User: The target is a MarR family winged helix-turn-helix transcriptional regulator from Thermotogaceae.

Target sequence: MNESSILKKFFMVQRLQFQILHKELEKHGIHPGQPPMLMIVANHEGITQNRIAEELNVKPATVAIMLRRMERAGLIRREQDEKDRRLQRVYLTEKGKLYCDFLKQHSQSMETVITKGFTDPEKKQLESFLSRIITNLENHLRGEVND

Starting binder: SLAAEAEEMFDRLVKSGDLLFVAEEFPRVAEPWAMTADNREELKRVLEIAIKALERLEEKVLEEMEEDEDDEEDYEVALEEIREELKKTRAAAQ

Folding the sequences together gives this model.
Amino acid sequence: MNESSILKKFFMVQRLQFQILHKELEKHGIHPGQPPMLMIVANHEGITQNRIAEELNVKPATVAIMLRRMERAGLIRREQDEKDRRLQRVYLTEKGKLYCDFLKQHSQSMETVITKGFTDPEKKQLESFLSRIITNLENHLRGEVND
Amino acid sequence: SLAAEAEEMFDRLVKSGDLLFVAEEFPRVAEPWAMTADNREELKRVLEIAIKALERLEEKVLEEMEEDEDDEEDYEVALEEIREELKKTRAAAQ
């Protein structure tokens, strides 16, 4: 009964992927940490805090707290803009760049591991099922907001 | 066993992770272990291991907070998150 649960399988996949990622990070002395904000900074070094808030669709105060935590972890640094001292610009540290590179490489590698032995039609069908699940969940969230 | 794997993972996370980041993310990381337990005894064991990990994390955060006056507010937020998670996890383990 529990082994047929789709949700349980999602959690099992998540648990296994985390174990694999953590083992890889440990081999290279890299500590865990993966906020979507880190990847945004990687793509737009020098981005302002307000632009990050716009891209994530969250409040600036939330971004400020998240940035302080990431700076404490040594993943980013902030610099006051030389021409406009009211602006703080966000950059990756060397640790932050390394972490983003490992996350990208790990993601590419895991795609291959997860689908090993799948045919191309099977991969396409799996993607279709996952997309339908995502749509169902998005619709559920929209219904709760509209109520 | 699931519990032994959870203990190894949670212990390494607390020892090697950035304490403030770990405090924020611990519930998300631990949830899949609890959600994949096959029975009540296994679930309780996983939750007890999570409680021990959270207690160690709290202790480490308090130690760092005493050494770093400039970030006291961030440490206080992390402690509140840890203590709320402890309360929830202890209730669930009963």

All structures and binding outcomes here are computed, not measured.

How would the binder swaps G17V+P32G+D71L change the interaction?

Expert: They are predicted to weaken it. The binder's P32 rests against target F11, Q14 and R15, whereas glycine only grazes F11 and R15. L71 trades a salt bridge with target R72 for contact with R68. V17 gains a backbone hydrogen bond to target R69, but the losses probably outweigh it.

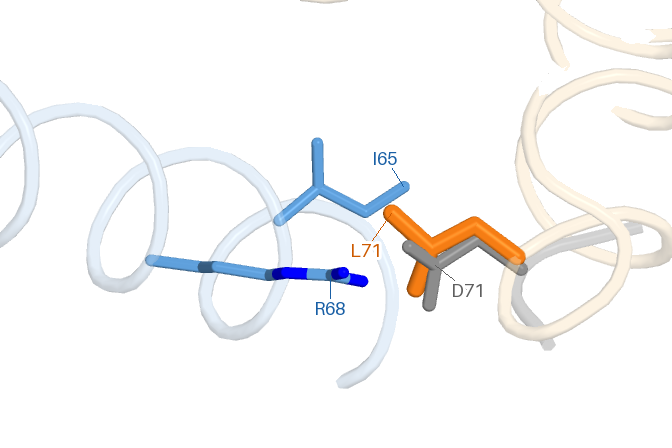
D71L beside target I65 and R68, with the old binder laid onto the new pose, the old side chain gray, the new one orange and target residues blue. The close-ups each come from a single predicted structure, whose polar contacts are dashed; some don't hold up in repeat predictions, and the text doesn't count them.

User: Would M9K make binding worse or better?

Expert: Worse, by prediction. M9, in the binder's first helix, lies against target F18, Q19 and H22. Lysine hydrogen-bonds to H22 but loses Q19, and its charge may suit this partly aromatic patch poorly.

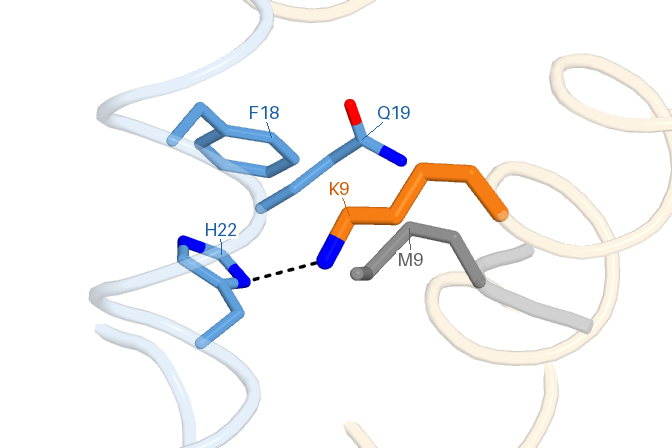
M9K with target F18, Q19 and H22.

User: A colleague thinks E5Y+L13F+E24S binds more poorly than the current lead. Is that so?

Expert: The predictions agree. F13 settles against target P32, while Y5 and S24 only brush the target. The pose shifts and the binder's M9 loses target Q19, though no single swap can be blamed.

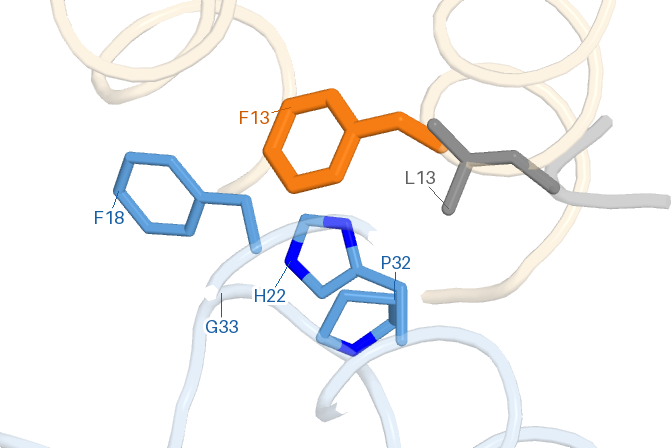
L13F with target F18, H22, P32 and G33.

User: Would you expect G17T+T36A to loosen the hold?

Expert: Yes, the modelled hold is far looser, and the mutant has no reliable pose. In the current lead, T36 on the second helix nestles against target K8, F11 and M12 and hydrogen-bonds to R15. Alanine lacks its hydroxyl and bulk, but the loop swap G17T could also be responsible.

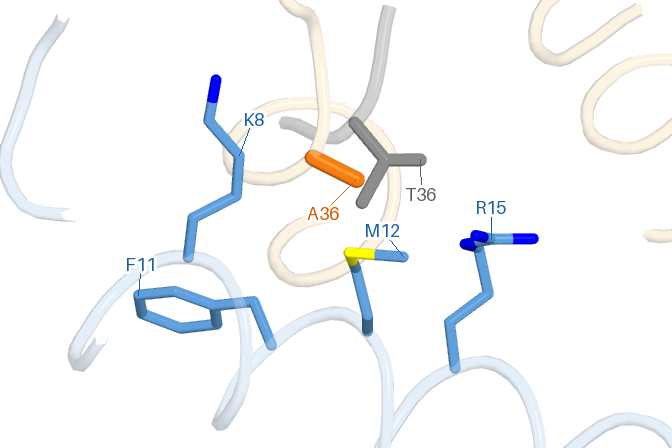
T36A with target K8, F11, M12 and R15.

User: What would T36Y+D71W+V77Q do?

Expert: It is predicted to weaken binding greatly, again leaving no trustworthy pose. Tyrosine may be too large for threonine's niche, and tryptophan cannot keep D71's salt bridge to target R72. Both mutants hint that the binder's T36 matters, but neither isolates it.

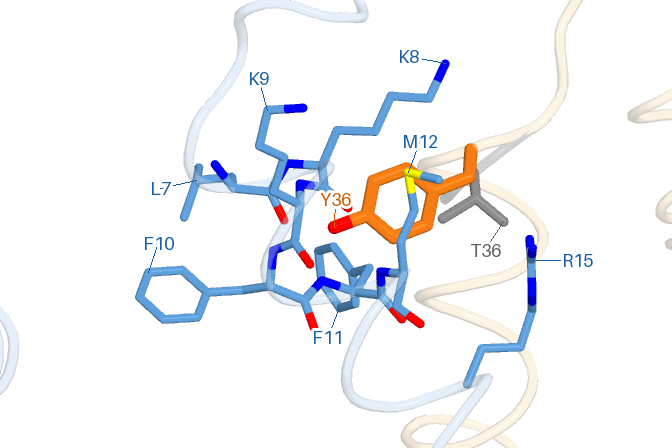
T36Y laid onto the earlier design's pose, with target residues including K8, F11, M12 and R15.

User: Is M9F+S16N better or worse?

Expert: Better in the predictions, so it becomes the current lead. F9 keeps methionine's contacts with target F18, Q19 and H22, where a ring plausibly suits the aromatic neighbours. N16 retains the backbone bond to target H31 and adds a hydrogen bond to E26. Either swap could be helping.

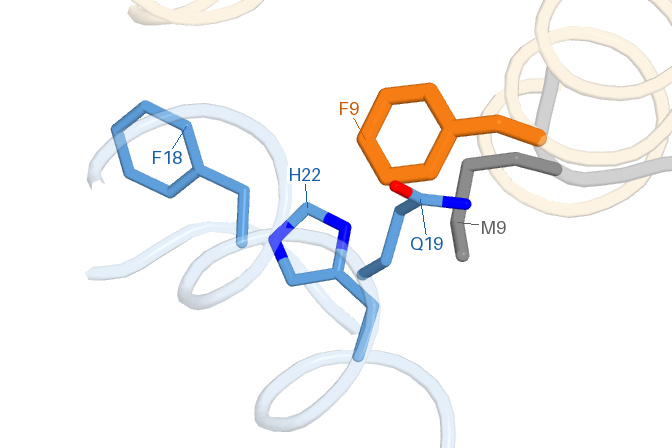
M9F with target F18, Q19 and H22.

User: My colleague suspects F9M+E31A+E81I is a poorer binder. What is your view?

Expert: It is indeed predicted to be poorer. The restored methionine misses target Q19, A31 gives up target F11, and I81 loses a salt bridge with target R69. Each swap removes something, so the cost cannot be assigned to one.

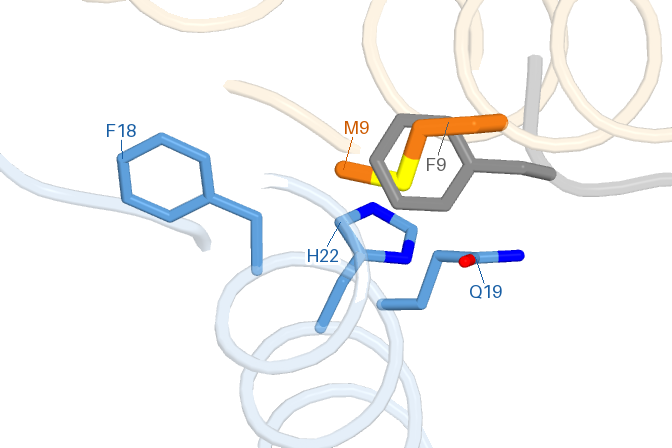
F9M with target F18, Q19 and H22.

User: Would N16G+L20P+E81I loosen the hold?

Expert: No, the computed hold tightens, and this mutant is now the current lead. G16 and I81 surrender their polar contacts, and P20 touches target R69 as leucine did. However, the binder's D18 now meets target H31 and R69, with a backbone hydrogen bond to H31. Flexible glycine and rigid proline may reshape the loop between them to place it there.

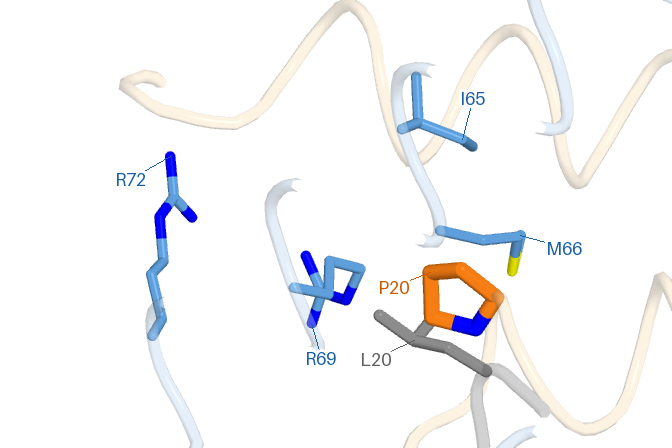
L20P with target I65, M66, R69 and R72.

User: How would F21L+P32S+I82M affect the interaction?

Expert: It is expected to weaken it sharply. The binder's F21 sits among target H31, G33, Q34, M66, R69 and M70, whereas leucine only skims target P32 and G33. S32 loses target F11, and position 82 stays out of contact. Losing the ring is a likely cause, though not an isolated one.

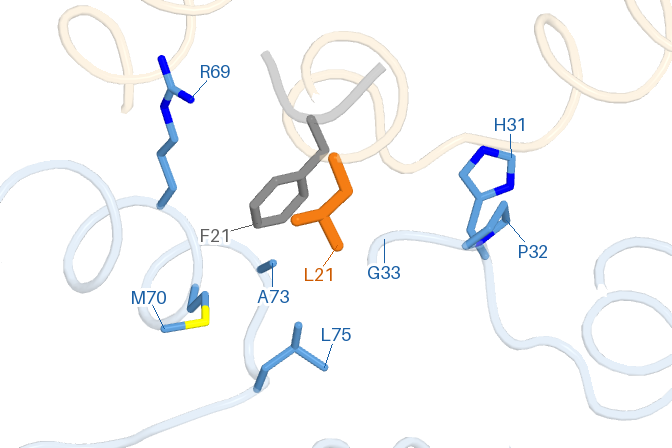
F21L with target residues including H31, P32, G33, R69 and M70.

User: Would W33F be worse or better?

Expert: Better, as modelled, and it is carried into the current lead. Phenylalanine lies against target R15 and Q19 just as tryptophan does. The gains are elsewhere: binder E5 forms a salt bridge with target R15, binder E24 reaches target V58, and binder R28 meets target F18. The smaller ring may let the helices seat more snugly.

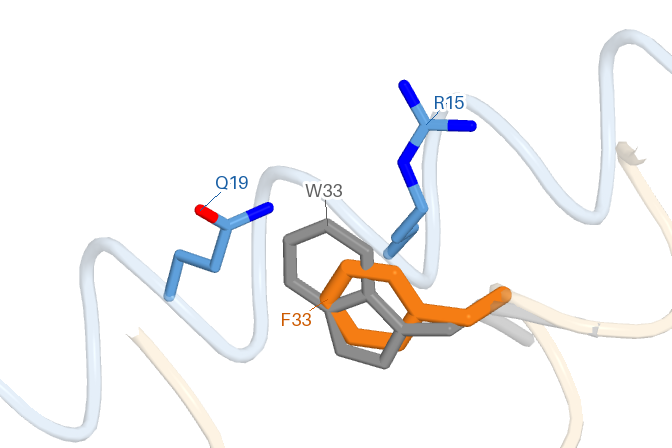
W33F with target R15 and Q19.

User: Does F21K+E25V+R28Q bind more poorly, as my colleague believes?

Expert: Yes, far more poorly by prediction. K21 loses target Q34, M66 and M70 and brings a positive charge near R69, which should repel it. V25 drops the hydrogen bond to target H22, and Q28 hardly reaches target F18. This again suggests that position 21 needs its ring, although all three swaps shed contacts.

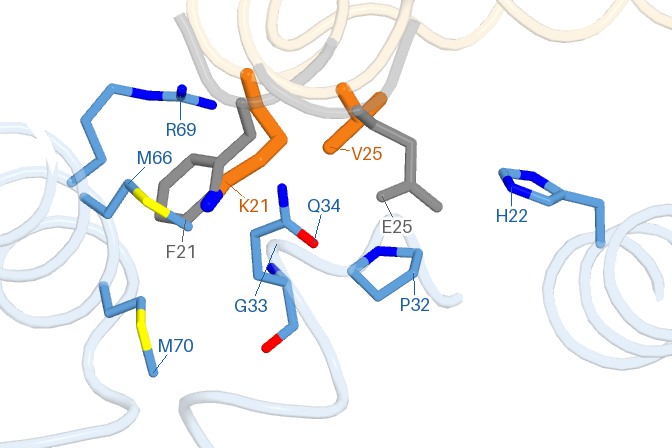
F21K+E25V with target H22, P32, G33, Q34, M66, R69 and M70.

User: Do you expect R12M+R28Q to loosen the hold?

Expert: Yes, the modelled hold loosens. M12 touches target H22, K23 and E26 but cannot replace arginine's salt bridge with E26. Q28 again slips from target F18, and the binder's D18 loses target H31. The extra nonpolar contact apparently does not compensate.

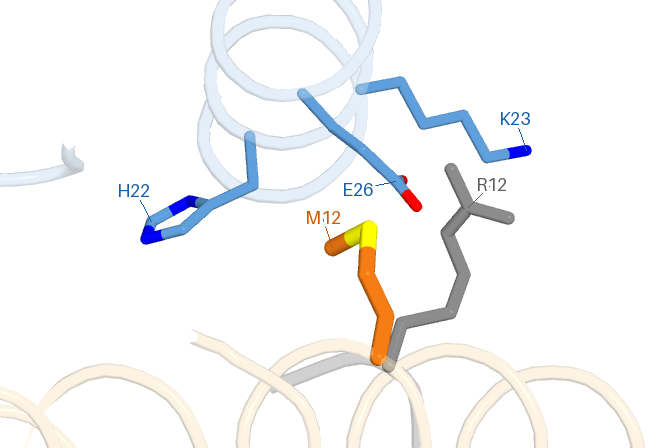
R12M with target H22, K23 and E26.

User: How would E5V+P20W+E24T change things?

Expert: Predicted binding weakens. W20 spreads over target T62, I65, M66 and R69, where proline meets only R69. But V5 forfeits the salt bridge to target R15 and the hydrogen bond to Q19, and T24 leaves target V58 and M66. Any benefit from tryptophan could be hidden by losing these glutamates.

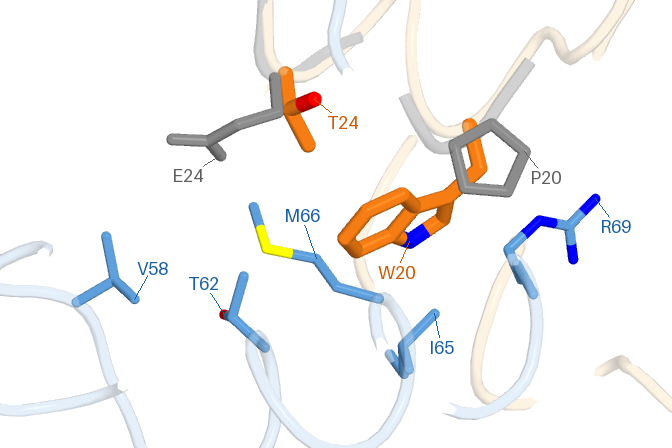
P20W+E24T with target V58, T62, I65, M66 and R69.

User: Does V77H make binding worse or better?

Expert: Neither: the prediction is about the same, so the current lead stays. On the fourth helix, histidine keeps valine's contacts with target T62 and I65 and adds a hydrogen bond to T62. The binder's E80 loses its salt bridge to target K59, perhaps cancelling the gain.

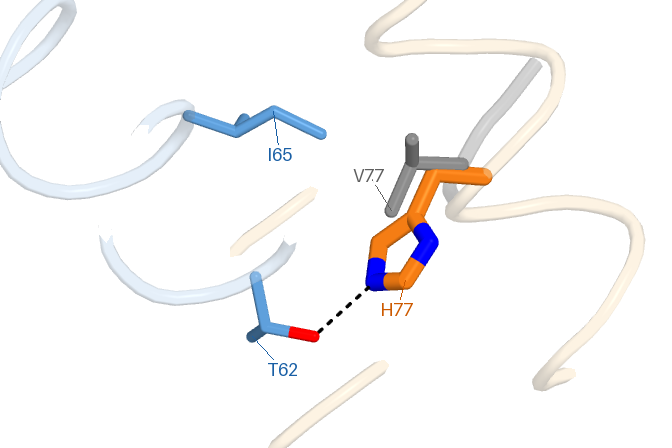
V77H with target T62 and I65.

User: My colleague thinks D18P binds more poorly. Do you agree?

Expert: Yes, predicted binding is far poorer. D18 has a backbone hydrogen bond to target H31 and a salt bridge to R69. Proline still touches H31 but makes neither bond, having no charge or backbone NH, and it may distort the loop. The binder's G17 picks up a backbone bond to H31, evidently not enough.

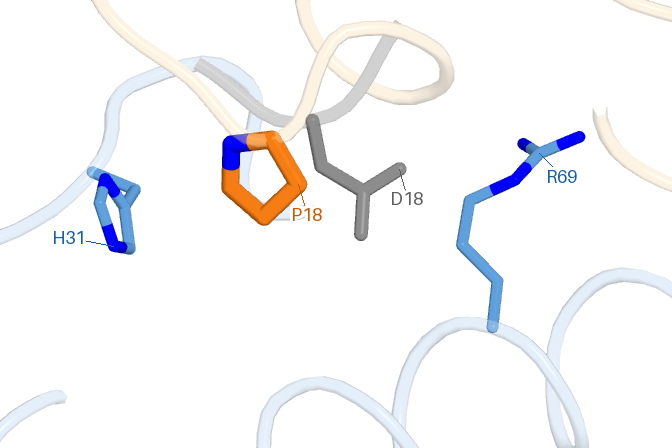
D18P with target H31 and R69.

User: Which design is best overall, and what does this target want?

Expert: The best carries M9F+S16G+L20P+W33F+E81I. It is predicted to bind far better than the start, with a confidently modelled interface.

Final binder: SLAAEAEEFFDRLVKGGDLPFVAEEFPRVAEPFAMTADNREELKRVLEIAIKALERLEEKVLEEMEEDEDDEEDYEVALEIIREELKKTRAAAQ

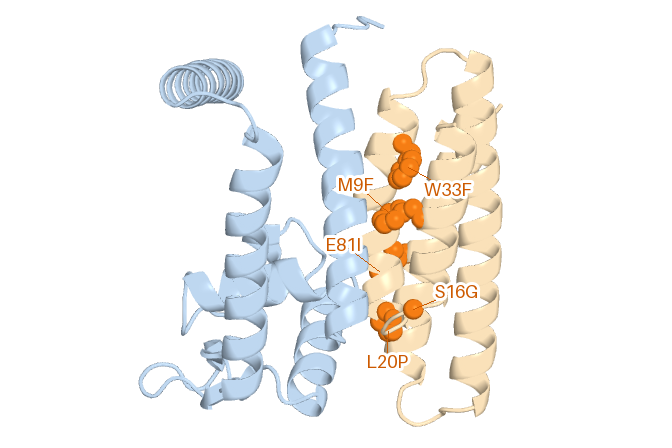
The whole final complex, with the target pale blue, the binder pale orange and side chains that differ from the start as orange spheres.

The predictions favor phenylalanine at three binder positions: 9 against target F18, Q19 and H22, 21 against target M66 and M70, and 33 against target R15 and Q19. Compact binder residues P32 and T36 cover target F11.

They also favor complementary charges. The binder's D18 ties the loop to target H31 and R69, probably helped by glycine at 16 and proline at 20. Binder E5 pairs with target R15, binder R12 with target E26, and binder D71 and D74 with the target's R68, R69 and R72 cluster. Position 77 accepts valine or histidine.

The clearest things to avoid are proline at binder position 18 and lysine at 9, with tryptophan less favored than phenylalanine at 33. Combined swaps also argue, less certainly, against replacing the binder's F21, P32 or T36, or stripping the charge from its E5, R12, E24, R28 or D71.